Biochemist: The target is a Rieske domain-containing protein from Mucilaginibacter, possibly just one domain of it, and the binder is a nanobody.

Target sequence: MIASAGVAIGSLASCSTLPVYQTAISNQTVTVPASLFEKSNLQIIQPKNLYYNIALKKENDGSYTALLLRCTHADNQLITTGNGYKCTLHGSAFNQEGQVTIGPAEKPLHKYPTEINNGQIIIHLS

Starting nanobody: QVQLQESGGGLVQAGGSLRLSCAASGRTFSLYNMGWFRQAPGKEREFVATIDGFSGRTYYTDSVKGRFTISRDNAKNTVYLQMNSLKPDDTAVYYCAAALPIPLRDFAEQKNLYWGQGTQVTVSS

A model of the two together, with the target as the first chain:
Amino acid sequence: MIASAGVAIGSLASCSTLPVYQTAISNQTVTVPASLFEKSNLQIIQPKNLYYNIALKKENDGSYTALLLRCTHADNQLITTGNGYKCTLHGSAFNQEGQVTIGPAEKPLHKYPTEINNGQIIIHLS
Amino acid sequence: QVQLQESGGGLVQAGGSLRLSCAASGRTFSLYNMGWFRQAPGKEREFVATIDGFSGRTYYTDSVKGRFTISRDNAKNTVYLQMNSLKPDDTAVYYCAAALPIPLRDFAEQKNLYWGQGTQVTVSS
């Protein structure tokens, strides 16, 4: 059981970063405070025991979309761009919804189910 | 948590075949990378084969390439190891293993695997 008191503070020394939240997996879920989305609609979640980051996006209807940042062609970690996500190995690109925009990838990013409970966003990894 | 149960082990003559099965419990089986390891008496556990949960790509240790085939049936939450052309050196306890998503080739060295209980395969000469 890991105490979820860790709020990732985006490095103030960085010139430009997306918000990053470091956390851990508990009972095959990742729990994120909804308060992280008070000033941003996108958080990059970095679970301690998961190789890949998760992009967590607050939608206009108040729901959340969680995308595994793993290239569907070559299983590389994706990097963020202004318009989505990109694999640097073969150049596959994905939009903000995780749909392929540039091959060789052919399948969309994996989306994890989410739910909201008591001010927490719960991402179900299994 | 994912729970894994192997079956299909037994005694077989050299040159023969066996198919191992590993039934998994838990939601979202298709997200787990699955694999097989084996441990012969007095030896360390060694990697045999893995299959990616999302893409279905496979990776094998050199000593089993061309003889063993890993496959999965996500509808049945089951991973299989088809073992052909068996040799006495294949005698071992075979373990099913699962990992949350990782690169395919990292499976062999992954420290955070979920393990089954093992099934004995004995290949007689």
């Amino acid at each position: 059981m890991i105490a979820s008191a860790g709020v990732a503070i985006g490095s103030l020394a960085s010139c430009s970063t997306l918000p990053v939240y470091q956390t851990a997996i508990s009972n095959q879920t990742v729990t994120v405070p909804a308060s992280l989305f008070e000033k941003s609609n996108l958080q990059i979640i970095q679970p301690k025991n998961l190789y890949y980051n998760i992009a967590l996006k607050k939608e206009n209807d108040g729901s959340y979309t969680a995308l595994l940042l793993r290239c569907t062609h070559a299983d590389n970690q994706l990097i963020t761009t202004g318009n989505g996500y990109k694999c640097t190995l073969h150049g596959s690109a994905f939009n903000q919804e995780g749909q392929v925009t540039i091959g060789p990838a052919e399948k969309p990013l994996h989306k994890y189910p989410t739910e909201i409970n008591n001010g927490q966003i719960i991402i179900h990894l299994s | 948590q994912v729970q894994l149960q192997e079956s299909g082990g037994g005694l077989v003559q050299a040159g023969g075949s066996l198919r191992l099965s590993c039934a998994a419990s838990g939601r979202t089986f298709s997200l787990y990378n699955m694999g097989w390891f084996r441990q012969a008496p007095g030896k360390e556990r060694e990697f045999v084969a893995t299959i990616d949960g999302f893409s279905g790509r496979t990776y094998y240790t050199d000593s089993v390439k061309g003889r063993f085939t890993i496959s999965r049936d996500n509808a049945k939450n089951t991973v299989y190891l088809q073992m052909n052309s068996l040799k006495p050196d294949d005698t071992a306890v075979y373990y099913c293993a699962a990992a949350l998503p990782i690169p395919l080739r990292d499976f062999a060295e992954q420290k955070n695997l979920y393990w089954g209980q093992g099934t004995q395969v004995t290949v007689s000469s």

What is the site like?

Structural biologist: It is mostly loops. The target presents hydrophobic and aromatic side chains at L50, Y51, Y52 and the strand residue L68, and charged ones including R70 and D75. Numbering is sequential along each chain, with no antibody scheme. All structures here are computed, so every effect on binding is a prediction rather than a measurement.

Biochemist: The first round makes L100→T and P101→Q in the nanobody's CDR3. What happens?

Structural biologist: L100 grazes the target's I25 and L50, while P101 rests against its Y52 and L68. The pair is strongly disfavored by the calculation, and no reliable binding pose emerges. Polar side chains may suit this hydrophobic patch poorly, though neither substitution can be blamed individually.

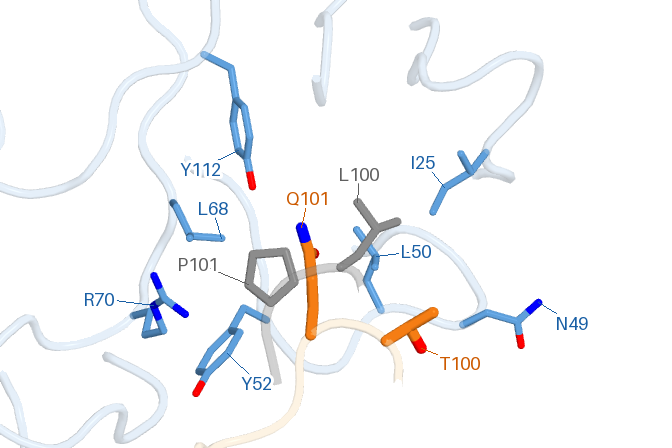
L100→T and P101→Q near target I25, L50, Y52 and L68, with old side chains gray, new ones orange and target residues blue. Dashes in these pictures mark polar contacts in a single prediction; the description keeps to bonds found in a majority of the models.

Biochemist: What about L31→F in CDR1 with D52→Q in CDR2?

Structural biologist: L31 lies against target H110 and Y112. D52 forms a salt bridge with target R70, although it also sits near the like-charged D75. Predicted binding is much weaker, and the nanobody cannot be placed with confidence. The lost charge, the bulkier ring or both could be responsible.

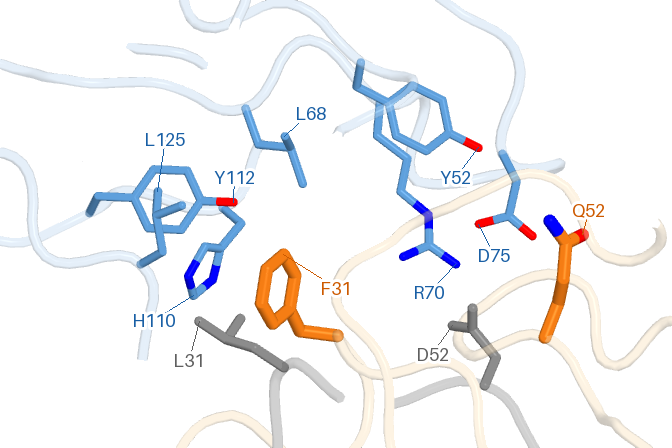
L31→F and D52→Q with target R70, D75, H110 and Y112.

Biochemist: And F54→G alone, in CDR2?

Structural biologist: F54 leans on target T72 and K107. Removing its side chain is predicted to be severely damaging, leaving no convincing pose. The ring probably supplies packing that glycine cannot replace.

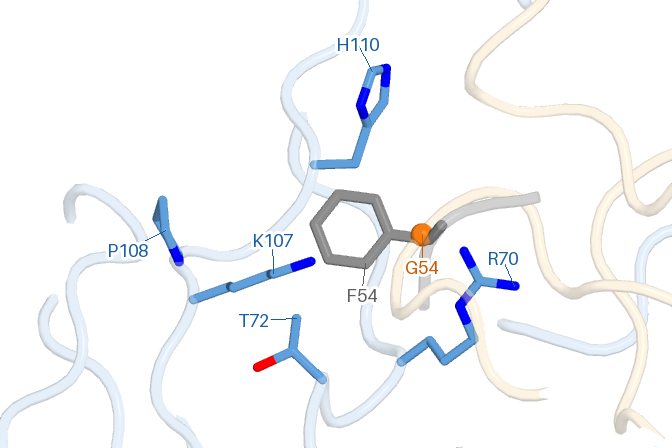
F54→G beside target R70, T72, K107 and H110.

Biochemist: How does L100→D fare by itself?

Structural biologist: This is the leucine that only brushes target I25 and L50. Aspartate is heavily disfavored by the calculation, with no dependable pose. Such light contacts hardly explain so large an effect, though a short, charged side chain may be costly beside hydrophobic residues.

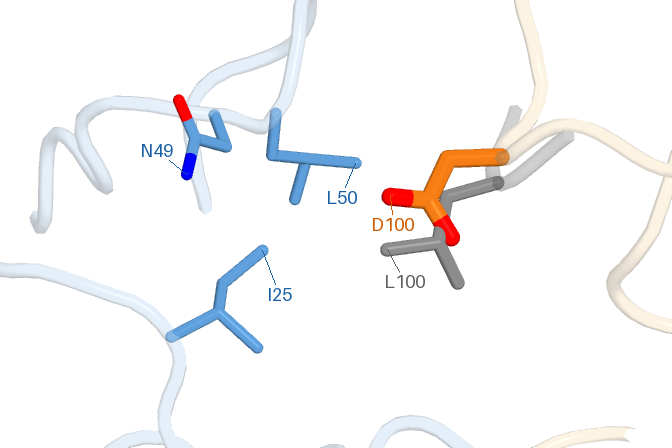
L100→D, laid onto the earlier design's pose, near target I25, N49 and L50.

Biochemist: What does D52→Y do?

Structural biologist: It replaces the aspartate paired with target R70. Predicted binding is far weaker, and the nanobody's placement becomes uncertain. I infer that the salt bridge outweighs any repulsion from target D75, although tyrosine may also be too large.

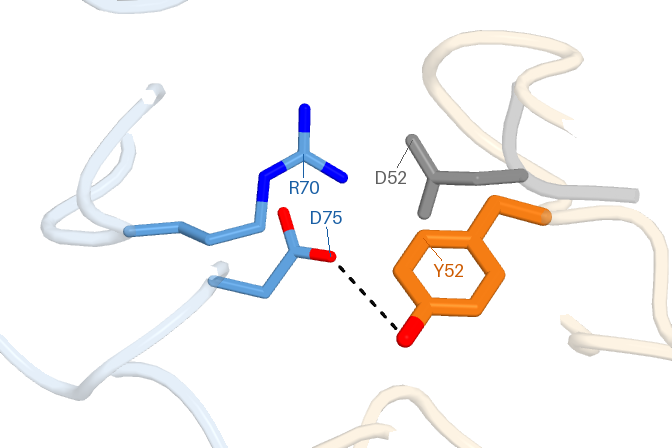
D52→Y next to target R70 and D75.

Biochemist: And Y114→H, at the end of CDR3?

Structural biologist: Y114 makes only glancing contact with target Q28. Histidine is predicted to be tolerated, with no real gain, so the starting design remains the current lead. The glancing contact persists. Elsewhere, binder T28 loses its hydrogen bond to the backbone of target S126, binder R27 settles against S126, and binder R57 comes near target R70. Position 114 seems peripheral.

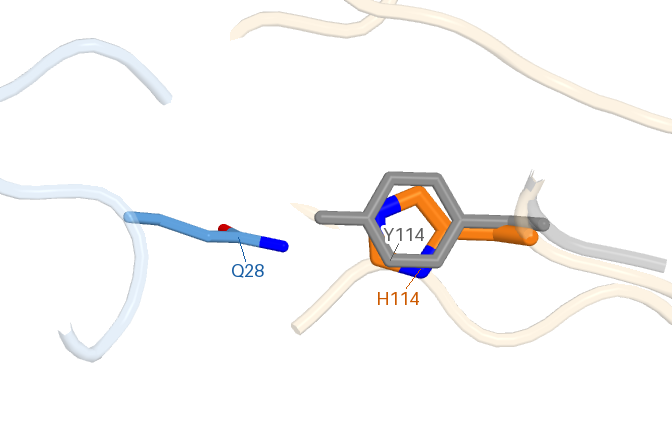
Y114→H near target Q28.

Biochemist: The next round combines T28→N in CDR1 with P103→S in CDR3.

Structural biologist: T28 touches target S126 and hydrogen-bonds to its backbone, while P103 nestles against target Y51 and Y52. The combination is predicted to be highly damaging and yields no trustworthy pose. Losing proline's fit against the aromatic rings is a plausible cause, but the substitutions cannot be separated.

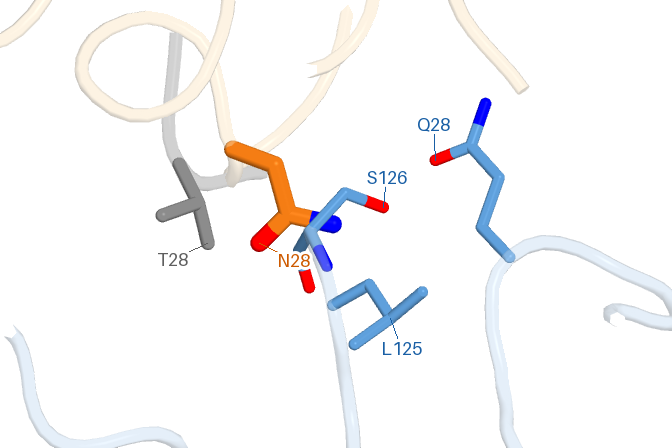
T28→N, superimposed on the earlier design's pose, with target Q28, L125 and S126.

Biochemist: What about Y32→E in CDR1 together with D52→N?

Structural biologist: Y32 hydrogen-bonds to target Q28 and contacts S126, and D52 pairs with target R70. The calculation strongly disfavors this variant, which has no well-defined pose. Asparagine keeps aspartate's size without its charge, which fits a need for an acid there, but the loss of the tyrosine clouds the comparison.

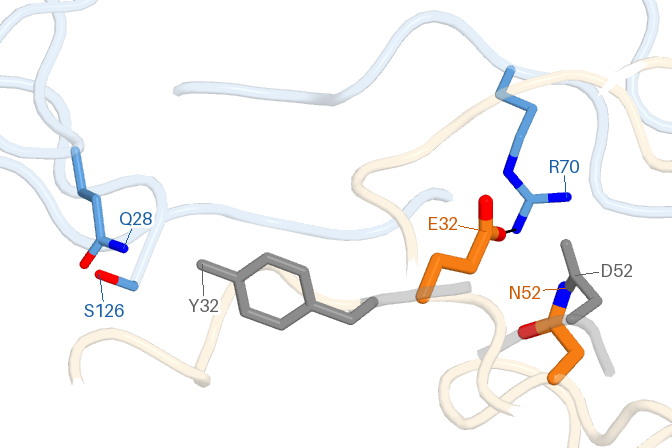
Y32→E and D52→N with target Q28, R70 and S126.

Biochemist: And R57→S in CDR2 with L100→K?

Structural biologist: R57 makes a salt bridge with target D75, and L100 skims target I25 and L50. Predicted binding is again much weaker, without a credible pose. Either removing the bridge or putting a charge beside hydrophobic residues might account for it.

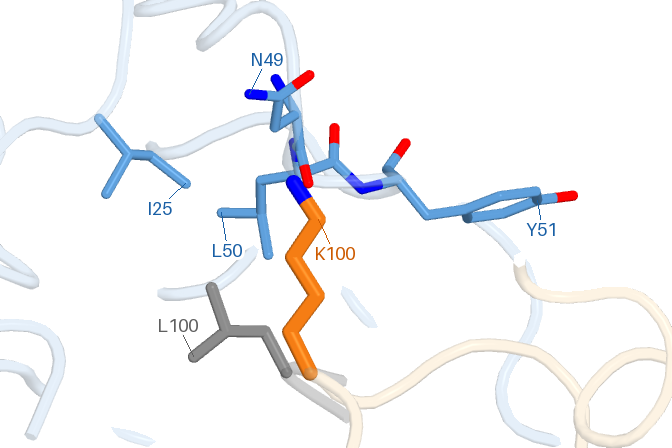
L100→K, laid onto the earlier design's pose, near target I25, N49, L50 and Y51.

Biochemist: What happens with S55→E in CDR2?

Structural biologist: S55 has no consistent contact with the target. Glutamate is predicted to be highly advantageous, and this variant becomes the current lead. E55 forms a salt bridge with target R70, the residue that D52 also engages. The longer, acidic side chain apparently reaches a charge that serine cannot, which seems to outweigh binder R57 now lying near that same arginine.

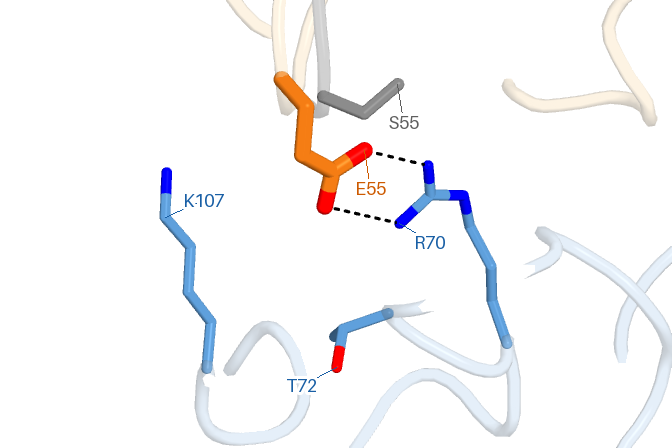
S55→E with target R70, T72 and K107.

Biochemist: On that background, what do P101→I and I102→V do in CDR3?

Structural biologist: P101 sits against target Y52 and L68, while I102 just grazes target Y51 and Y52. Predicted binding is stronger, and both substitutions are carried forward. I101 keeps proline's partners and adds target L50, whereas V102 only brushes Y51, Y52 and D75. Binder L100 now meets target N49, binder L31 trades target H110 for L125, and binder Y32 loses its hydrogen bond to Q28. Fuller coverage of the hydrophobic patch is the likely benefit, though the result belongs to the pair.

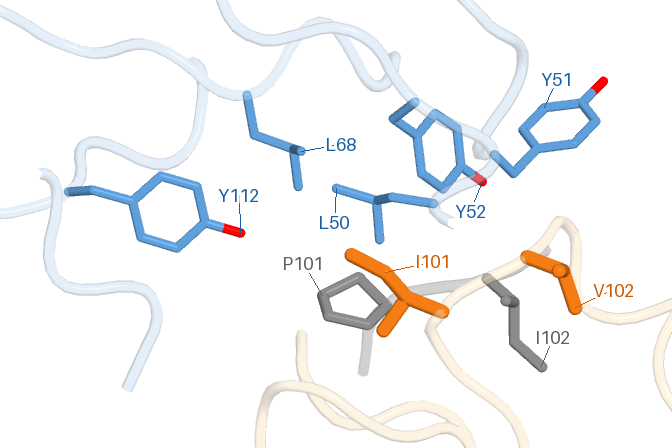
P101→I and I102→V with target L50, Y51, Y52 and L68.

Biochemist: How about G53→A in CDR2?

Structural biologist: G53 makes no lasting contact with the target. Alanine is disfavored by the calculation, so glycine stays. The alanine finds no steady partner either, and the contacts do not explain the result. Perhaps the loop needs glycine's backbone freedom.

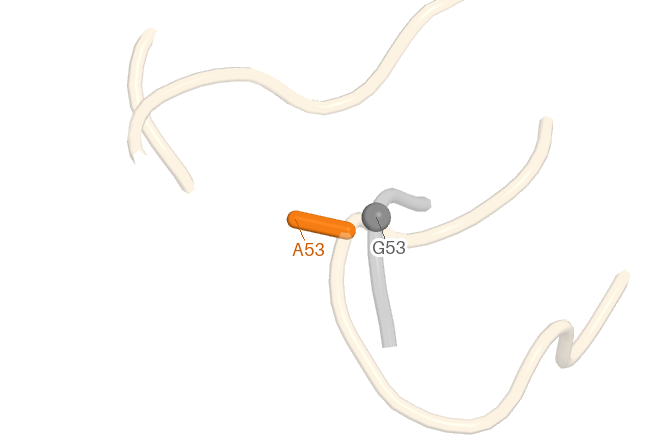
G53→A, with no target residue close enough to be drawn.

Biochemist: The next round pairs T28→H with R57→F.

Structural biologist: In the current lead, T28 rests on target Q28. R57 hydrogen-bonds to the backbone of target T72 and H73, lies against H73 and is near R70. The pair is predicted to be very damaging. H28 keeps the contact with Q28 and adds a hydrogen bond to it, while F57 lies along target T72, H73 and A74. Phenylalanine cannot supply arginine's hydrogen bonds, which may be the cost, but its effect is not isolated.

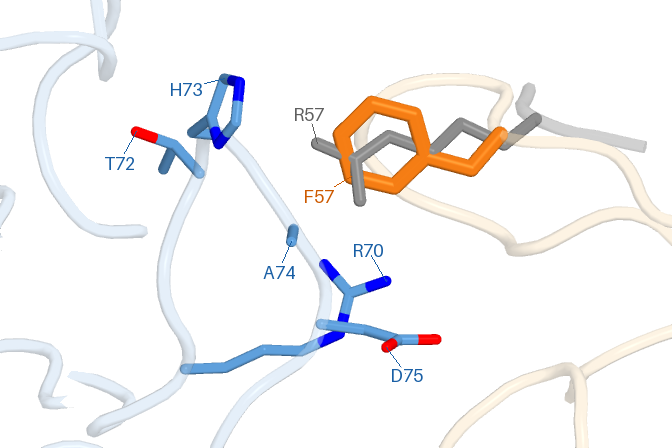
R57→F beside target T72, H73, A74 and D75.

Biochemist: What does F54→H do?

Structural biologist: By now F54 is seated against target L68, R70 and H110. With histidine, predicted binding is far weaker. H54 touches target H110 and Y112 and hydrogen-bonds to Y112, but it leaves L68 and R70, and binder E55 loses its salt bridge to R70. Taken with the glycine result, this suggests that a hydrophobic ring is needed here, possibly also to position the neighboring acid.

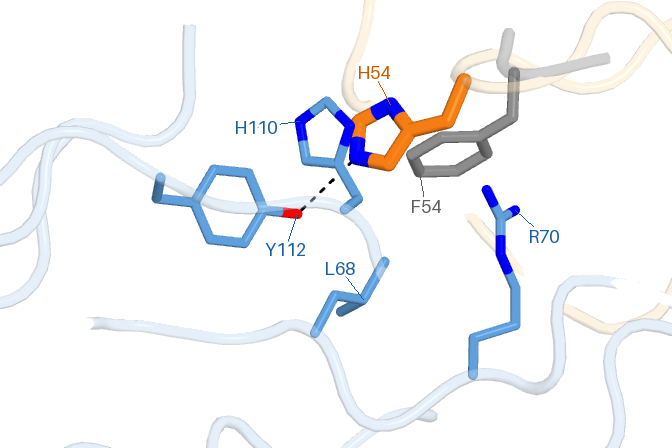
F54→H among target L68, R70, H110 and Y112.

Biochemist: And L104→V with D106→L in CDR3?

Structural biologist: L104 hydrogen-bonds through its backbone to target D75, and D106 has no stable partner on the target. The pair is favored by the calculation and joins the current lead. V104 keeps the backbone bond, L106 packs against target Y51, and binder R57 shifts its packing from target H73 to D75. The added hydrophobic contact could explain the gain, although valine may contribute too.

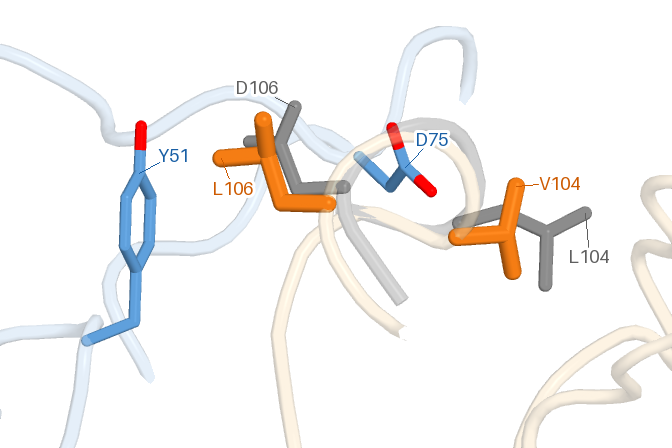
L104→V and D106→L with target Y51 and D75.

Biochemist: What about P103→R?

Structural biologist: P103 now contacts target Y51, Y52 and D75. Predicted binding is essentially unchanged, and the current lead keeps proline. R103 lies against target Y51, D75 and N76, makes a backbone hydrogen bond to Y52 and forms a salt bridge with D75. The cost of ordering and desolvating a long, charged side chain may cancel those gains.

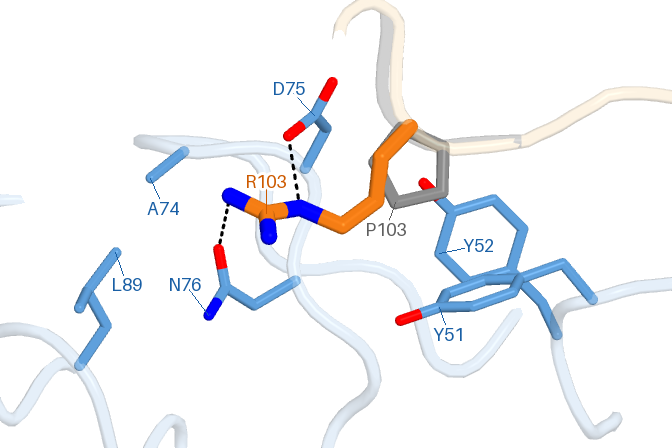
P103→R near target Y51, Y52, D75 and N76.

Biochemist: And L100→E with I101→P, which restores the original proline?

Structural biologist: L100 touches target N49, and I101 covers target L50, Y52 and L68. Predicted binding is weaker, so neither substitution is kept. E100 lies against target I25, and P101 retains L50 and Y52 but loses L68, while binder Y32 regains its hydrogen bond to Q28. Thinner hydrophobic packing, the new charge or both may be responsible.

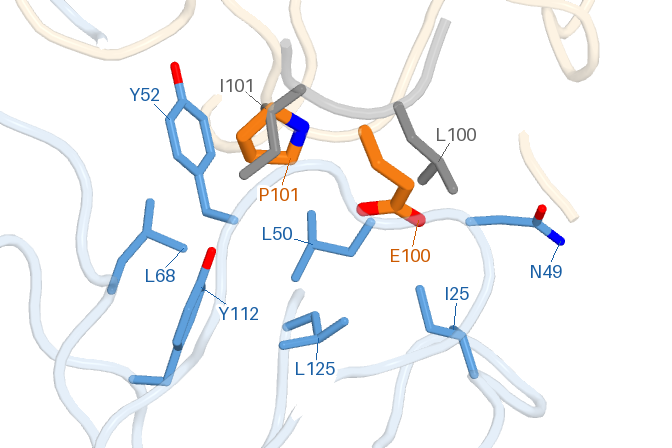
L100→E and I101→P with target I25, N49, L50, Y52 and L68.

Biochemist: Which design comes out best overall?

Structural biologist: The one carrying S55→E, P101→I, I102→V, L104→V and D106→L. Its predicted binding is far stronger than that of the starting nanobody, and its interface is modeled with confidence.

Final sequence: QVQLQESGGGLVQAGGSLRLSCAASGRTFSLYNMGWFRQAPGKEREFVATIDGFEGRTYYTDSVKGRFTISRDNAKNTVYLQMNSLKPDDTAVYYCAAALIVPVRLFAEQKNLYWGQGTQVTVSS

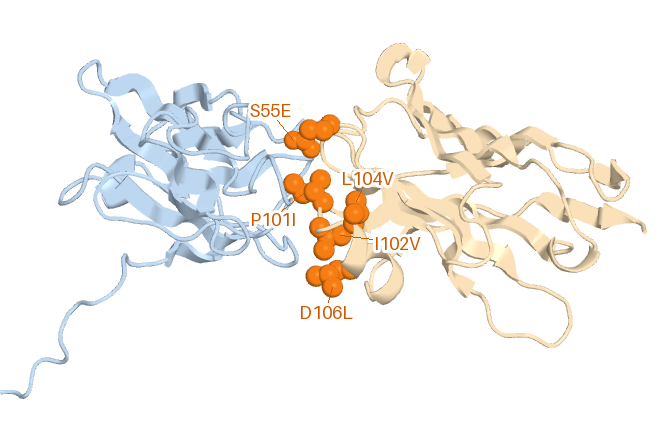
The whole final complex, with the target pale blue, the binder pale orange and the side chains that differ from the start as orange spheres.

Biochemist: So what does this target want from a binder?

Structural biologist: The predictions favor a CDR2 that complements the target's charges. That means acids at binder positions 52 and 55 for target R70, with E55 the clearest single gain, and phenylalanine at 54 against target L68, R70 and H110. They also favor glycine at 53 and, less certainly, arginine at 57 for target D75 and the backbone of H73.

In CDR3 they favor nonpolar side chains: L100 beside target N49, I101 across L50, Y52 and L68, and V102, P103 and L106 around Y51, with the backbone of V104 bonded to D75. In CDR1, L31 adds packing against target Q28 and L125.

The calculations argue against replacing binder D52, making position 54 smaller or more polar, and putting a charge at 100, where only aspartate is examined alone. Arginine at 103 and histidine at 114 are predicted to be tolerated, but a new hydrogen bond or salt bridge does not by itself guarantee stronger predicted binding.